Edits to a minibinder against bacterial Peptidase M15A

The target is the bacterial protein Peptidase M15A, with the sequence: MNRIKISLNFYLNEFECPCCQRVKIDEILLWKLEALRIIWGMPLRVTSGYRCEKHNKEVGGAENSLHLRGRAVDIAVKEEDQGKFLTLAKLVGFKVIPYPKRNFVHLDVGGEGLGRISGDIESRVSNSPELLPFNPS

The starting binder is: QRPRWHVAVYPDPENGTLVLLVYTDDPNEPLVVITFDGGMIEMEPVPASERARVIELARRNGFEQAFESDDPNLLALRARARQ

This is the structural model for those sequences.
């Protein structure tokens, strides 16, 4: 059981993929989520954070879903509360996709800056060689 | 008595990457590898059956147990790891 607090109001395991228990989360997303938590005034229930490729396919997510990159979260919000929630989420800088009939809202920080695939990115990832056996592909 | 949290820190932060191994005294609980890189926080759990091997592998690769904590908060762990 992972009890590590990632920020003032959130625990690491709230963002984990249910398939593999890994977490990826962008720090800008986390800061905006904390700001939203404060102005919303009530706990935010994260229903989906990081998704690995297997889990994303299982739930019907897009191949380029920002959940794969730790740049999106889904928050449980009842249909009647989504109007106010969307206003506040946009105010703190989130891009939003509401799902009123499914009682959640998708929040993301966009795809810019992390979509580049290059040798430079691969070089930076290889700078931590010692634990590769536990990170298959 | 509650298990104490141990944090092992990768000793080469020159490239802006920080890697932490975070675990308790309970051998049945997983160890987690936490990476701070390029504005991204990543975590991978290591199964309890593999944690002793991973701790030894980390020691051979220059990780050292840097400190202990009663209540790991990632902001606090990160700040202490950079000391």
């Amino acid at each position: 059981m992972n009890r590590i607090k990632i920020s003032l109001n959130f625990y690491l395991n709230e963002f984990e993929c249910p398939c593999c228990q890994r977490v990826k989360i962008d720090e800008i997303l986390l800061w905006k989520l904390e700001a939203l938590r404060i102005i919303w005034g009530m706990p935010l229930r994260v229903t989906s954070g990081y998704r690995c490729e297997k889990h994303n396919k299982e739930v019907g997510g897009a191949e380029n879903s920002l959940h794969l990159r730790g740049r999106a979260v889904d928050i449980a919000v009842k249909e009647e509360d989504q109007g106010k929630f969307l206003t506040l989420a946009k105010l703190v800088g989130f891009k939003v996709i509401p799902y009123p009939k499914r009682n959640f809202v998708h929040l993301d920080v966009g795809g810019e800056g992390l979509g580049r695939i290059s040798g430079d990115i691969e070089s930076r990832v290889s700078n931590s060689p010692e634990l590769l056996p536990f990170n298959p592909s | 008595q509650r298990p104490r949290w141990h944090v092992a820190v990768y000793p080469d932060p020159e490239n802006g990457t920080l890697v932490l191994l975070v675990y308790t005294d309970d051998p049945n609980e997983p160890l987690v590898v936490i990476t701070f890189d390029g504005g991204m926080i990543e975590m991978e759990p290591v199964p309890a059956s593999e944690r002793a091997r991973v701790i030894e592998l980390a020691r051979r690769n220059g990780f050292e147990q840097a400190f202990e904590s009663d209540d790991p908060n990632l902001l606090a762990l990160r700040a202490r790891a950079r000391q």

All structures and effects on binding described here are predictions rather than measurements, and may be mistaken.

The first mutant combines E50Y and N73Q. The binder's Glu50, in helix 1, makes no steady contact, while its loop residue Asn73 rests against the target's Lys5. The predicted effect on binding is to weaken it greatly. No reliable pose emerges. The longer glutamine may fit poorly beside Lys5, but the loss of a helix surface charge could also be responsible.

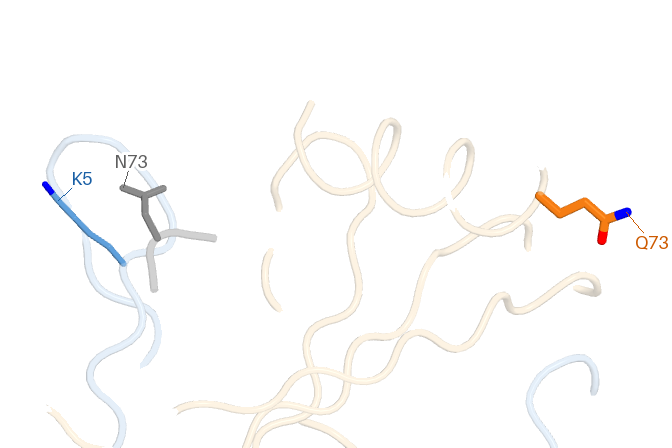
N73Q near the target's Lys5, with the old side chain in gray, the new one in orange and target residues in blue. Each close-up shows one of several predicted models, with close polar atoms joined by dashes; the description keeps to bonds found in a majority of the models.

The next mutant pairs M43I with N73D. Met43, in binder strand 4, lies against the target's Leu12 and Val23 and forms a backbone hydrogen bond with Val23; the binder's Asn73 touches target Lys5. Per the model, these edits probably lower affinity sharply. The binder cannot be placed with confidence. Isoleucine, though hydrophobic, is branched and may lack methionine's flexible reach, and any attraction between aspartate and Lys5 appears insufficient to compensate.

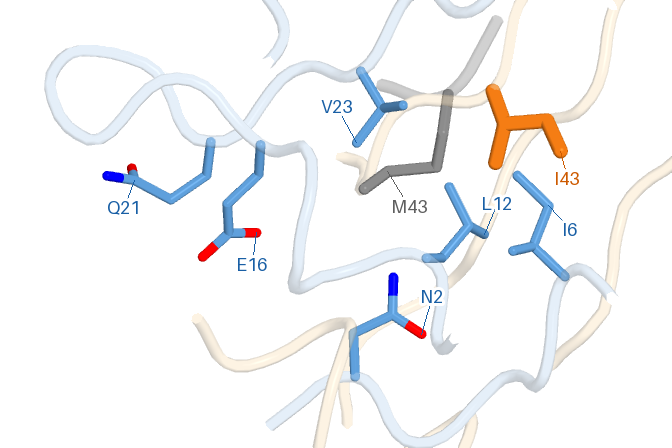
M43I with the target's Leu12, Glu16 and Val23.

M43F and N73W put aromatic rings at the same binder positions, where methionine meets the target's Leu12 and Val23 and asparagine meets its Lys5. All told, this mutant is predicted to bind far more weakly. Its position on the target is uncertain. Either rigid ring might crowd a neighboring backbone hydrogen bond.

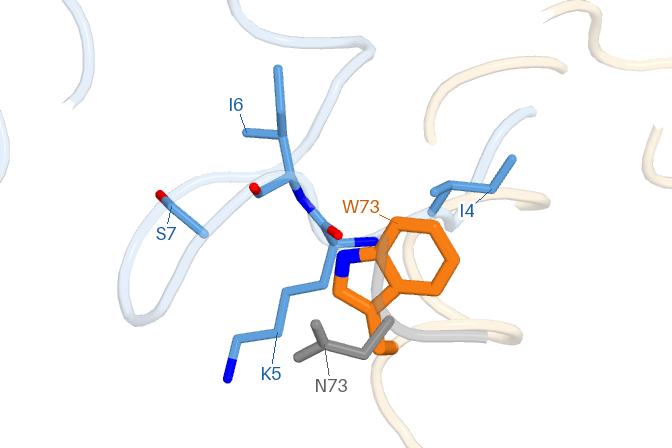
N73W with the target's Ile4, Lys5, Ile6 and Ser7.

Another mutant carries I34Y and F63L. Ile34, in binder strand 3, touches the target's Leu12, whereas the binder's loop residue Phe63 has no lasting contact. Adding these edits should make binding much weaker. The model settles on no clear complex. Tyrosine may be too large and polar beside Leu12, or the smaller leucine may disturb the binder's own packing.

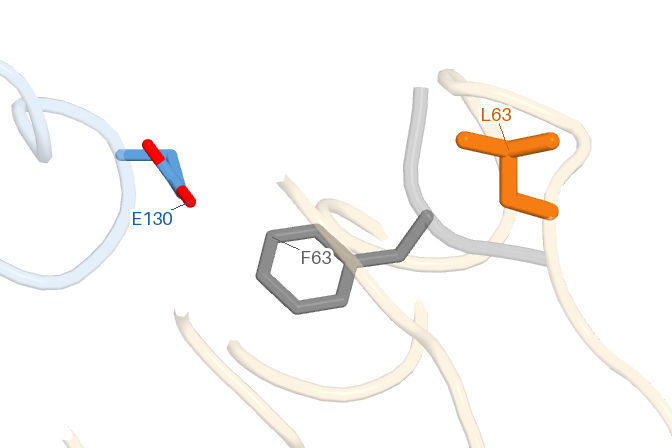
F63L with the target's Glu130.

Y10H and I41F are tried together. Tyr10, in binder strand 1, has no steady partner. Ile41, in strand 4, packs against the target's Ile6 and Glu27 and pairs its backbone with target Ile25. What the edits do to predicted binding is weaken it severely. The binder shifts: Phe41 keeps the backbone bond and leans on Ile25, but loses Ile6 and Glu27. Binder His10 meets target Pro129, binder Asp37 meets target Ile117, and the binder's Glu44 and Arg53 form salt bridges with the target's Arg124 and Glu122, respectively. These gains apparently cannot replace the original fit, which the ring at position 41 may disrupt.

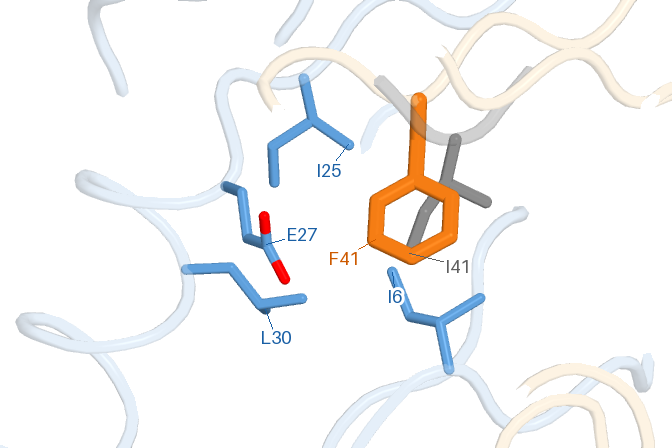
I41F with the target's Ile6, Ile25, Glu27 and Leu30.

The following mutant contains L57K and R78I. Leu57, in binder helix 1, grazes the target's Leu131, and Arg78, in helix 2, forms a salt bridge with the target's Glu27. According to the model, affinity probably falls steeply. No dependable pose is found. Isoleucine cannot make the salt bridge, and a charge in place of Leu57 may also unsettle the fold.

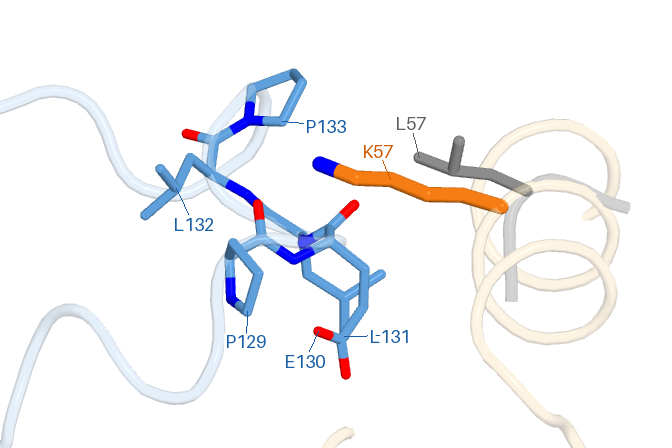
L57K with the target's Pro129 to Pro133.

G39R is next combined with V54A. The binder's Gly39, in the loop before strand 4, makes a backbone hydrogen bond with the target's Glu27, and its Val54, in helix 1, contacts target Phe134. Overall, the mutant is expected to bind much more weakly. Its docking is unresolved. Although arginine complements Glu27 in charge, the turn may need glycine's backbone freedom; alanine also offers Phe134 less hydrophobic surface.

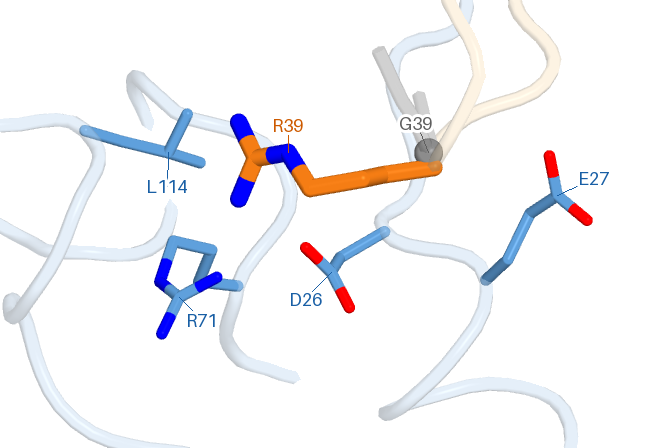
G39R with the target's Asp26, Glu27 and Arg71.

I41A and R53Q follow. The binder's Ile41 contacts the target's Ile6 and Glu27 and bonds to the backbone of Ile25, while Arg53, in binder helix 1, lies on target Phe134. Introducing both should loosen binding considerably. The binder adopts a different pose, in which Ala41 only brushes the target's Trp31 and Gln53 has no steady contact. Taken with I41F, this suggests that position 41 needs a medium-sized aliphatic side chain, although neither edit is tested alone.

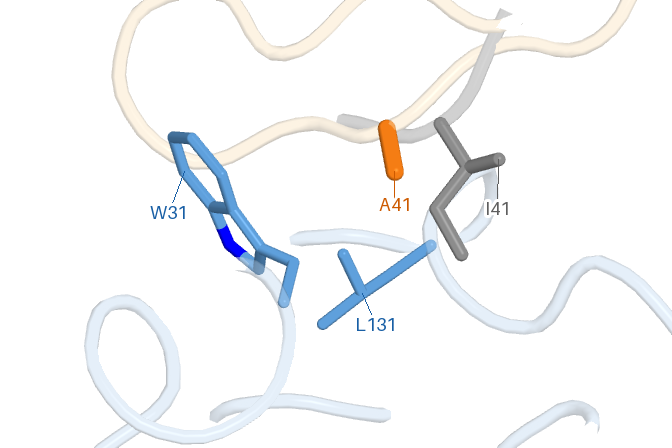
I41A with the target's Trp31 and Leu131.

A further mutant carries P30E and A76N. The binder's loop residue Pro30 lightly touches the target's Met1, and Ala76, in binder helix 2, has no regular contact. The predicted effect of this pair is to strengthen binding. Glu30 still only grazes Met1 and Asn76 finds no steady partner, so their contacts do not explain the gain. Both edits are carried forward, and this mutant becomes the running best.

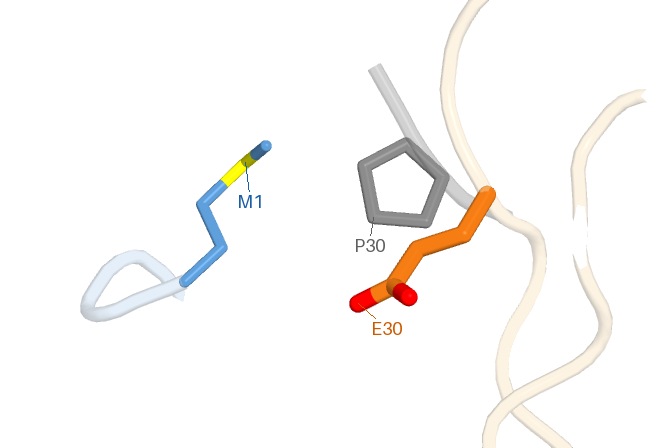
P30E with the target's Met1.

G39H and E44K are made on this new background. The binder's Gly39 bonds to the backbone of target Glu27. Glu44, in binder strand 4, lies against the target's Arg22 and Ile121 and forms a salt bridge with Arg22, though it is also near the like-charged target Glu122. Per the model, the edits probably reduce affinity greatly. The complex has no trustworthy arrangement. Lysine would repel Arg22, perhaps outweighing any benefit near Glu122, and histidine, like arginine earlier, may strain the glycine turn.

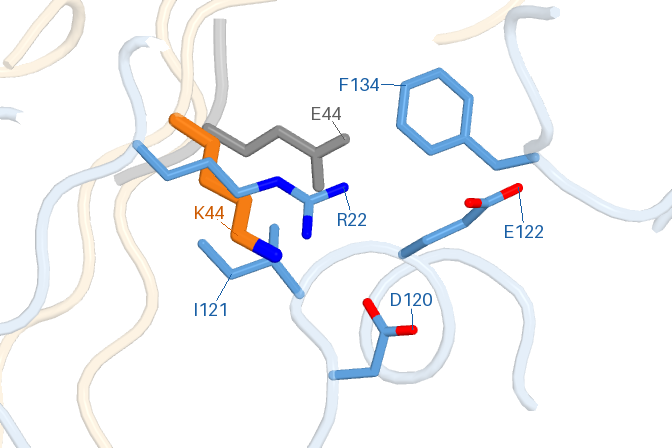
E44K with the target's Arg22, Ile121 and Glu122.

The next edits are D37Y and M40N. Asp37, in binder strand 3, forms a salt bridge with the target's Arg124, and Met40, in strand 4, spans the target's Lys24, Ile25 and Asp26. All told, the mutant is predicted to bind far less tightly than the running best. It has no well-defined pose. Losing the charge pair could contribute, as could replacing a long nonpolar side chain with a short polar one.

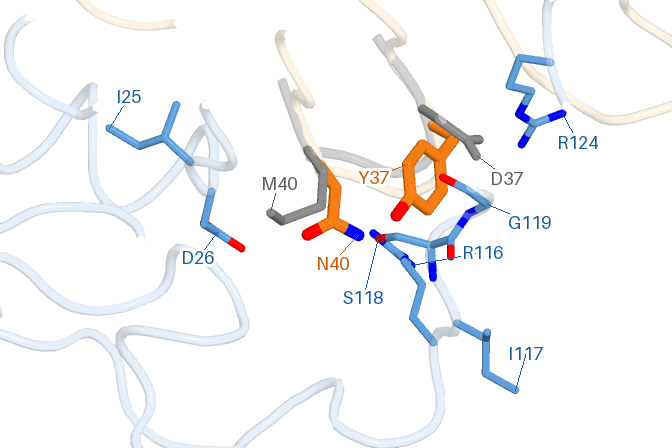
M40N and D37Y with the target's Ile25, Asp26, Ile117 and Arg124.

R60H is then paired with P72A. Arg60, in binder helix 1, just reaches the target's Glu130, while the binder's loop residue Pro72 touches target Ile4 and hydrogen-bonds to the backbone of target Lys5. Adding these edits should leave binding about the same. Ala72 preserves both interactions, suggesting that the proline ring is dispensable. His60 has no steady contact and binder Asn61 loses the target's Leu131, at little apparent cost. Neither edit is kept.

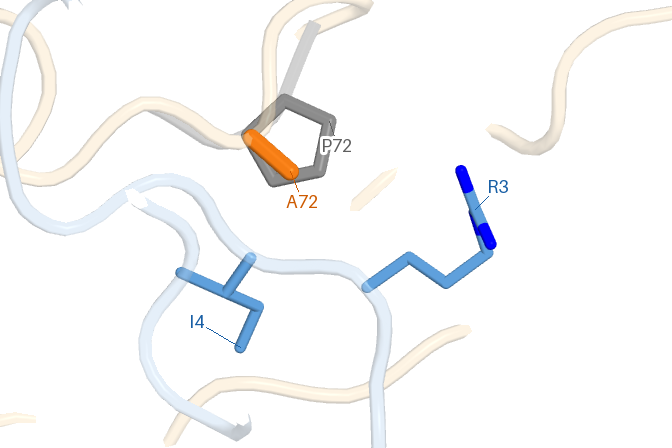
P72A with the target's Arg3 and Ile4.

Another mutant joins E29D to L74F. The binder's loop residue Glu29 forms a salt bridge with the target's Arg3. Leu74, in binder helix 2, sits among the target's Ile4, Ile6 and Leu12 and bonds to the backbone of Lys5. What these edits do, in the prediction, is weaken binding greatly. The pose shifts, neither new residue holds a contact, and binder Pro72 loses the target's Ile4 and Lys5. Instead, the binder's Ile34, Phe36 and Ile41 meet the target's Ile4, Ile6 and Ile25, respectively. Phenylalanine may be too bulky for the leucine's site, and aspartate too short to reach Arg3.

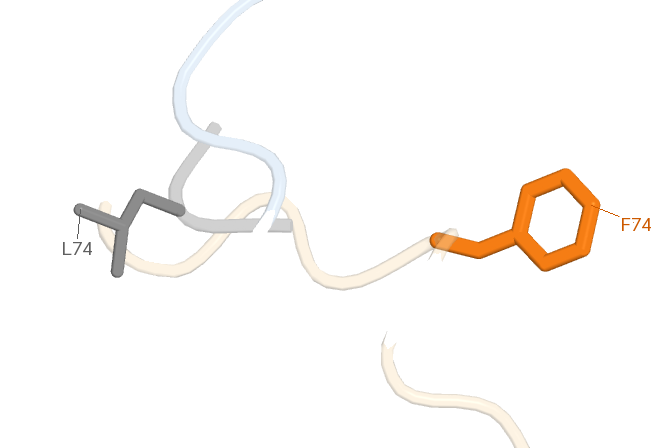
L74F, with no target residue close enough to be drawn.

M43R and R78Y come next. The binder's Met43 contacts the target's Leu12 and Val23 and pairs with the Val23 backbone, and its Arg78 bridges to target Glu27. By the model's estimate, affinity probably drops a long way. No convincing pose results. Arginine would bring a charge onto a hydrophobic patch, while tyrosine, like isoleucine before it, removes the charge facing Glu27.

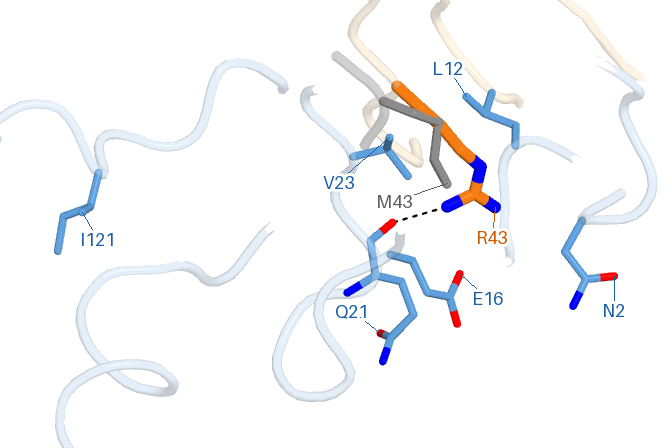
M43R with the target's Leu12, Glu16 and Val23.

The following mutant has V33E and N61F. Val33, in binder strand 3, touches the target's Ile121, and Asn61, in helix 1, touches the target's Leu131. On the whole, it is expected to bind much more weakly. The binder moves and neither new side chain keeps a partner. Its Ile41 trades the target's Ile6 for Ile25, its Glu44 leaves target Ile121, and its Asp71 packs against and hydrogen-bonds to target Tyr11. Since the Leu131 contact was lost cheaply before, the cause may be the new charge near Ile121 or the bulk of phenylalanine.

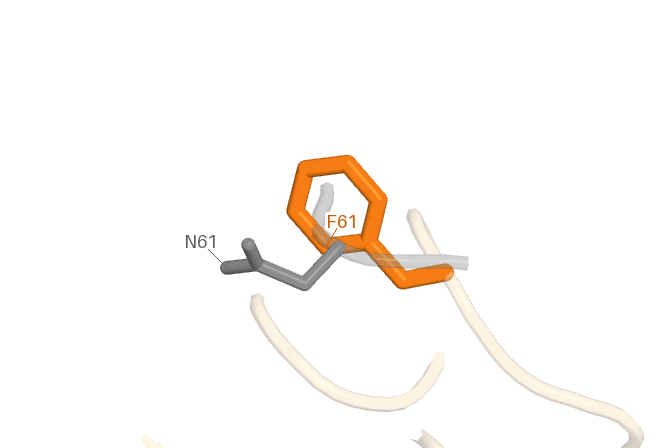
N61F, with no target residue near enough to be shown.

M43R is also tried with N73Y, replacing the binder's methionine on the target's Leu12 and Val23 and its asparagine beside target Lys5. Adding this pair should make binding far weaker. The model cannot locate the binder reliably. Every replacement tried at either position has fared badly, suggesting narrow preferences at both, but each has come with another edit.

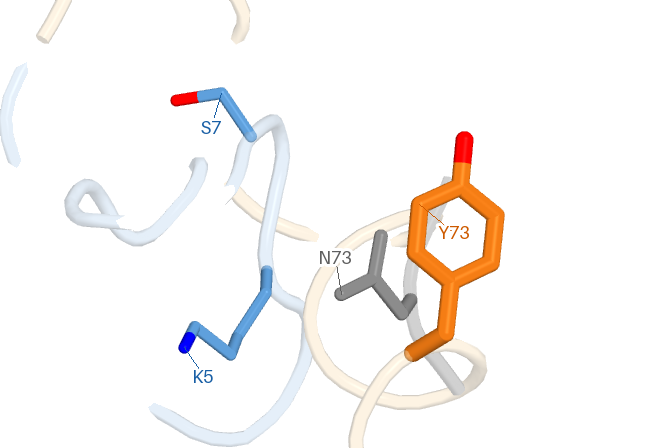
N73Y with the target's Lys5 and Ser7.

T17W is combined with L74T. Thr17, in binder strand 2, has no steady contact, whereas the binder's Leu74 nestles against the target's Ile4, Ile6 and Leu12 and bonds to the Lys5 backbone. The computed effect on binding is to weaken it greatly. In a shifted pose, Thr74 retains the backbone bond but loses the hydrophobic packing, and Trp17 merely skims target Asn127. Binder Ile34 gains target Ile4, while the binder's Val33 and Asn61 lose the target's Ile121 and Leu131. Threonine seems too small and polar for a site where phenylalanine seemed too large.

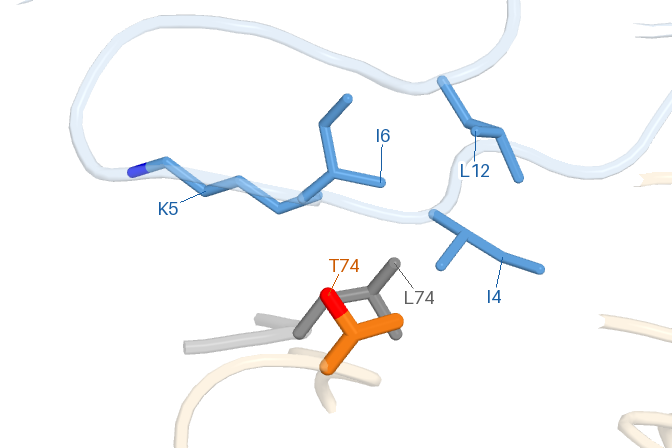
L74T with the target's Ile4, Lys5, Ile6 and Leu12.

P3E and E30K alter binder loops, where Pro3 grazes the target's Arg3 and Glu30 grazes the target's Met1. Per the model, these edits probably boost affinity. Glu3 now packs against Arg3 and forms a salt bridge with it, and Lys30 settles onto Met1, as do the binder's Trp5 and Val32. Binder Met43 gains target Glu16, while binder Glu44 stops packing on target Arg22 but keeps the salt bridge, and binder Asn61 leaves target Leu131. A closer hold on the target's N-terminal segment is the likely reason, though the edits' contributions cannot be separated. Both are retained.

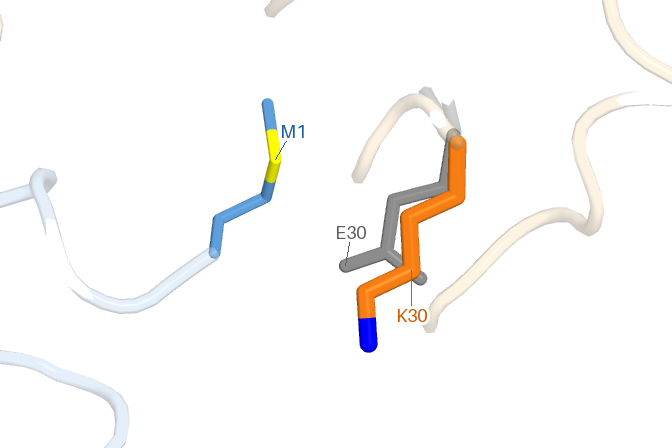
E30K with the target's Met1.

This mutant is the best design overall. It differs from the start by P3E, P30K and A76N, and is predicted to bind far more strongly, with a confidently modelled interface. Its sequence is: QRERWHVAVYPDPENGTLVLLVYTDDPNEKLVVITFDGGMIEMEPVPASERARVIELARRNGFEQAFESDDPNLLNLRARARQ

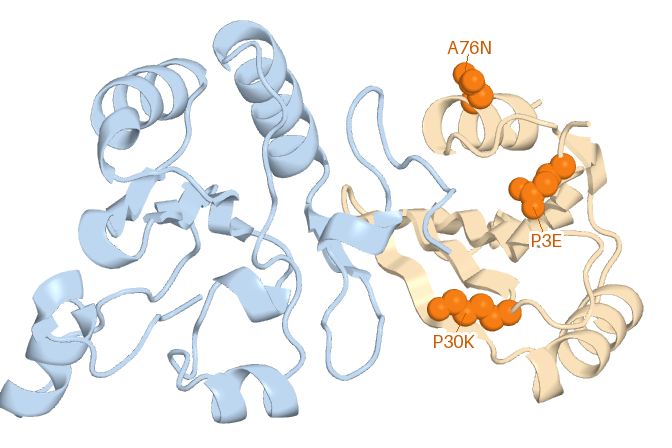
The final complex, with the target in pale blue, the binder in pale orange and the side chains that differ from the start as orange spheres.

The predictions favor a binder that pairs its backbone with the target in two places: Gly39, Ile41 and Met43 with the target's Glu27, Ile25 and Val23, and Pro72 and Leu74 with the target's Lys5. The target's hydrophobic Ile4, Ile6, Leu12 and Val23 appear best served by isoleucine at binder position 41, methionine at 43 and leucine at 74, with Met40 lying along target Lys24 to Asp26. Glycine at binder position 39 and asparagine at 73 seem worth preserving, while 72 tolerates alanine.

Around this core, the predictions favor complementary charges: the binder's Glu3 and Glu29 for the target's Arg3, Glu44 for target Arg22, and Arg78 for target Glu27, together with packing of the binder's Trp5, Lys30 and Val32 on target Met1. They disfavor rings, small residues or charges at the aliphatic anchors, and the removal or reversal of those salt bridges. Because the edits always come in pairs, each preference remains an inference.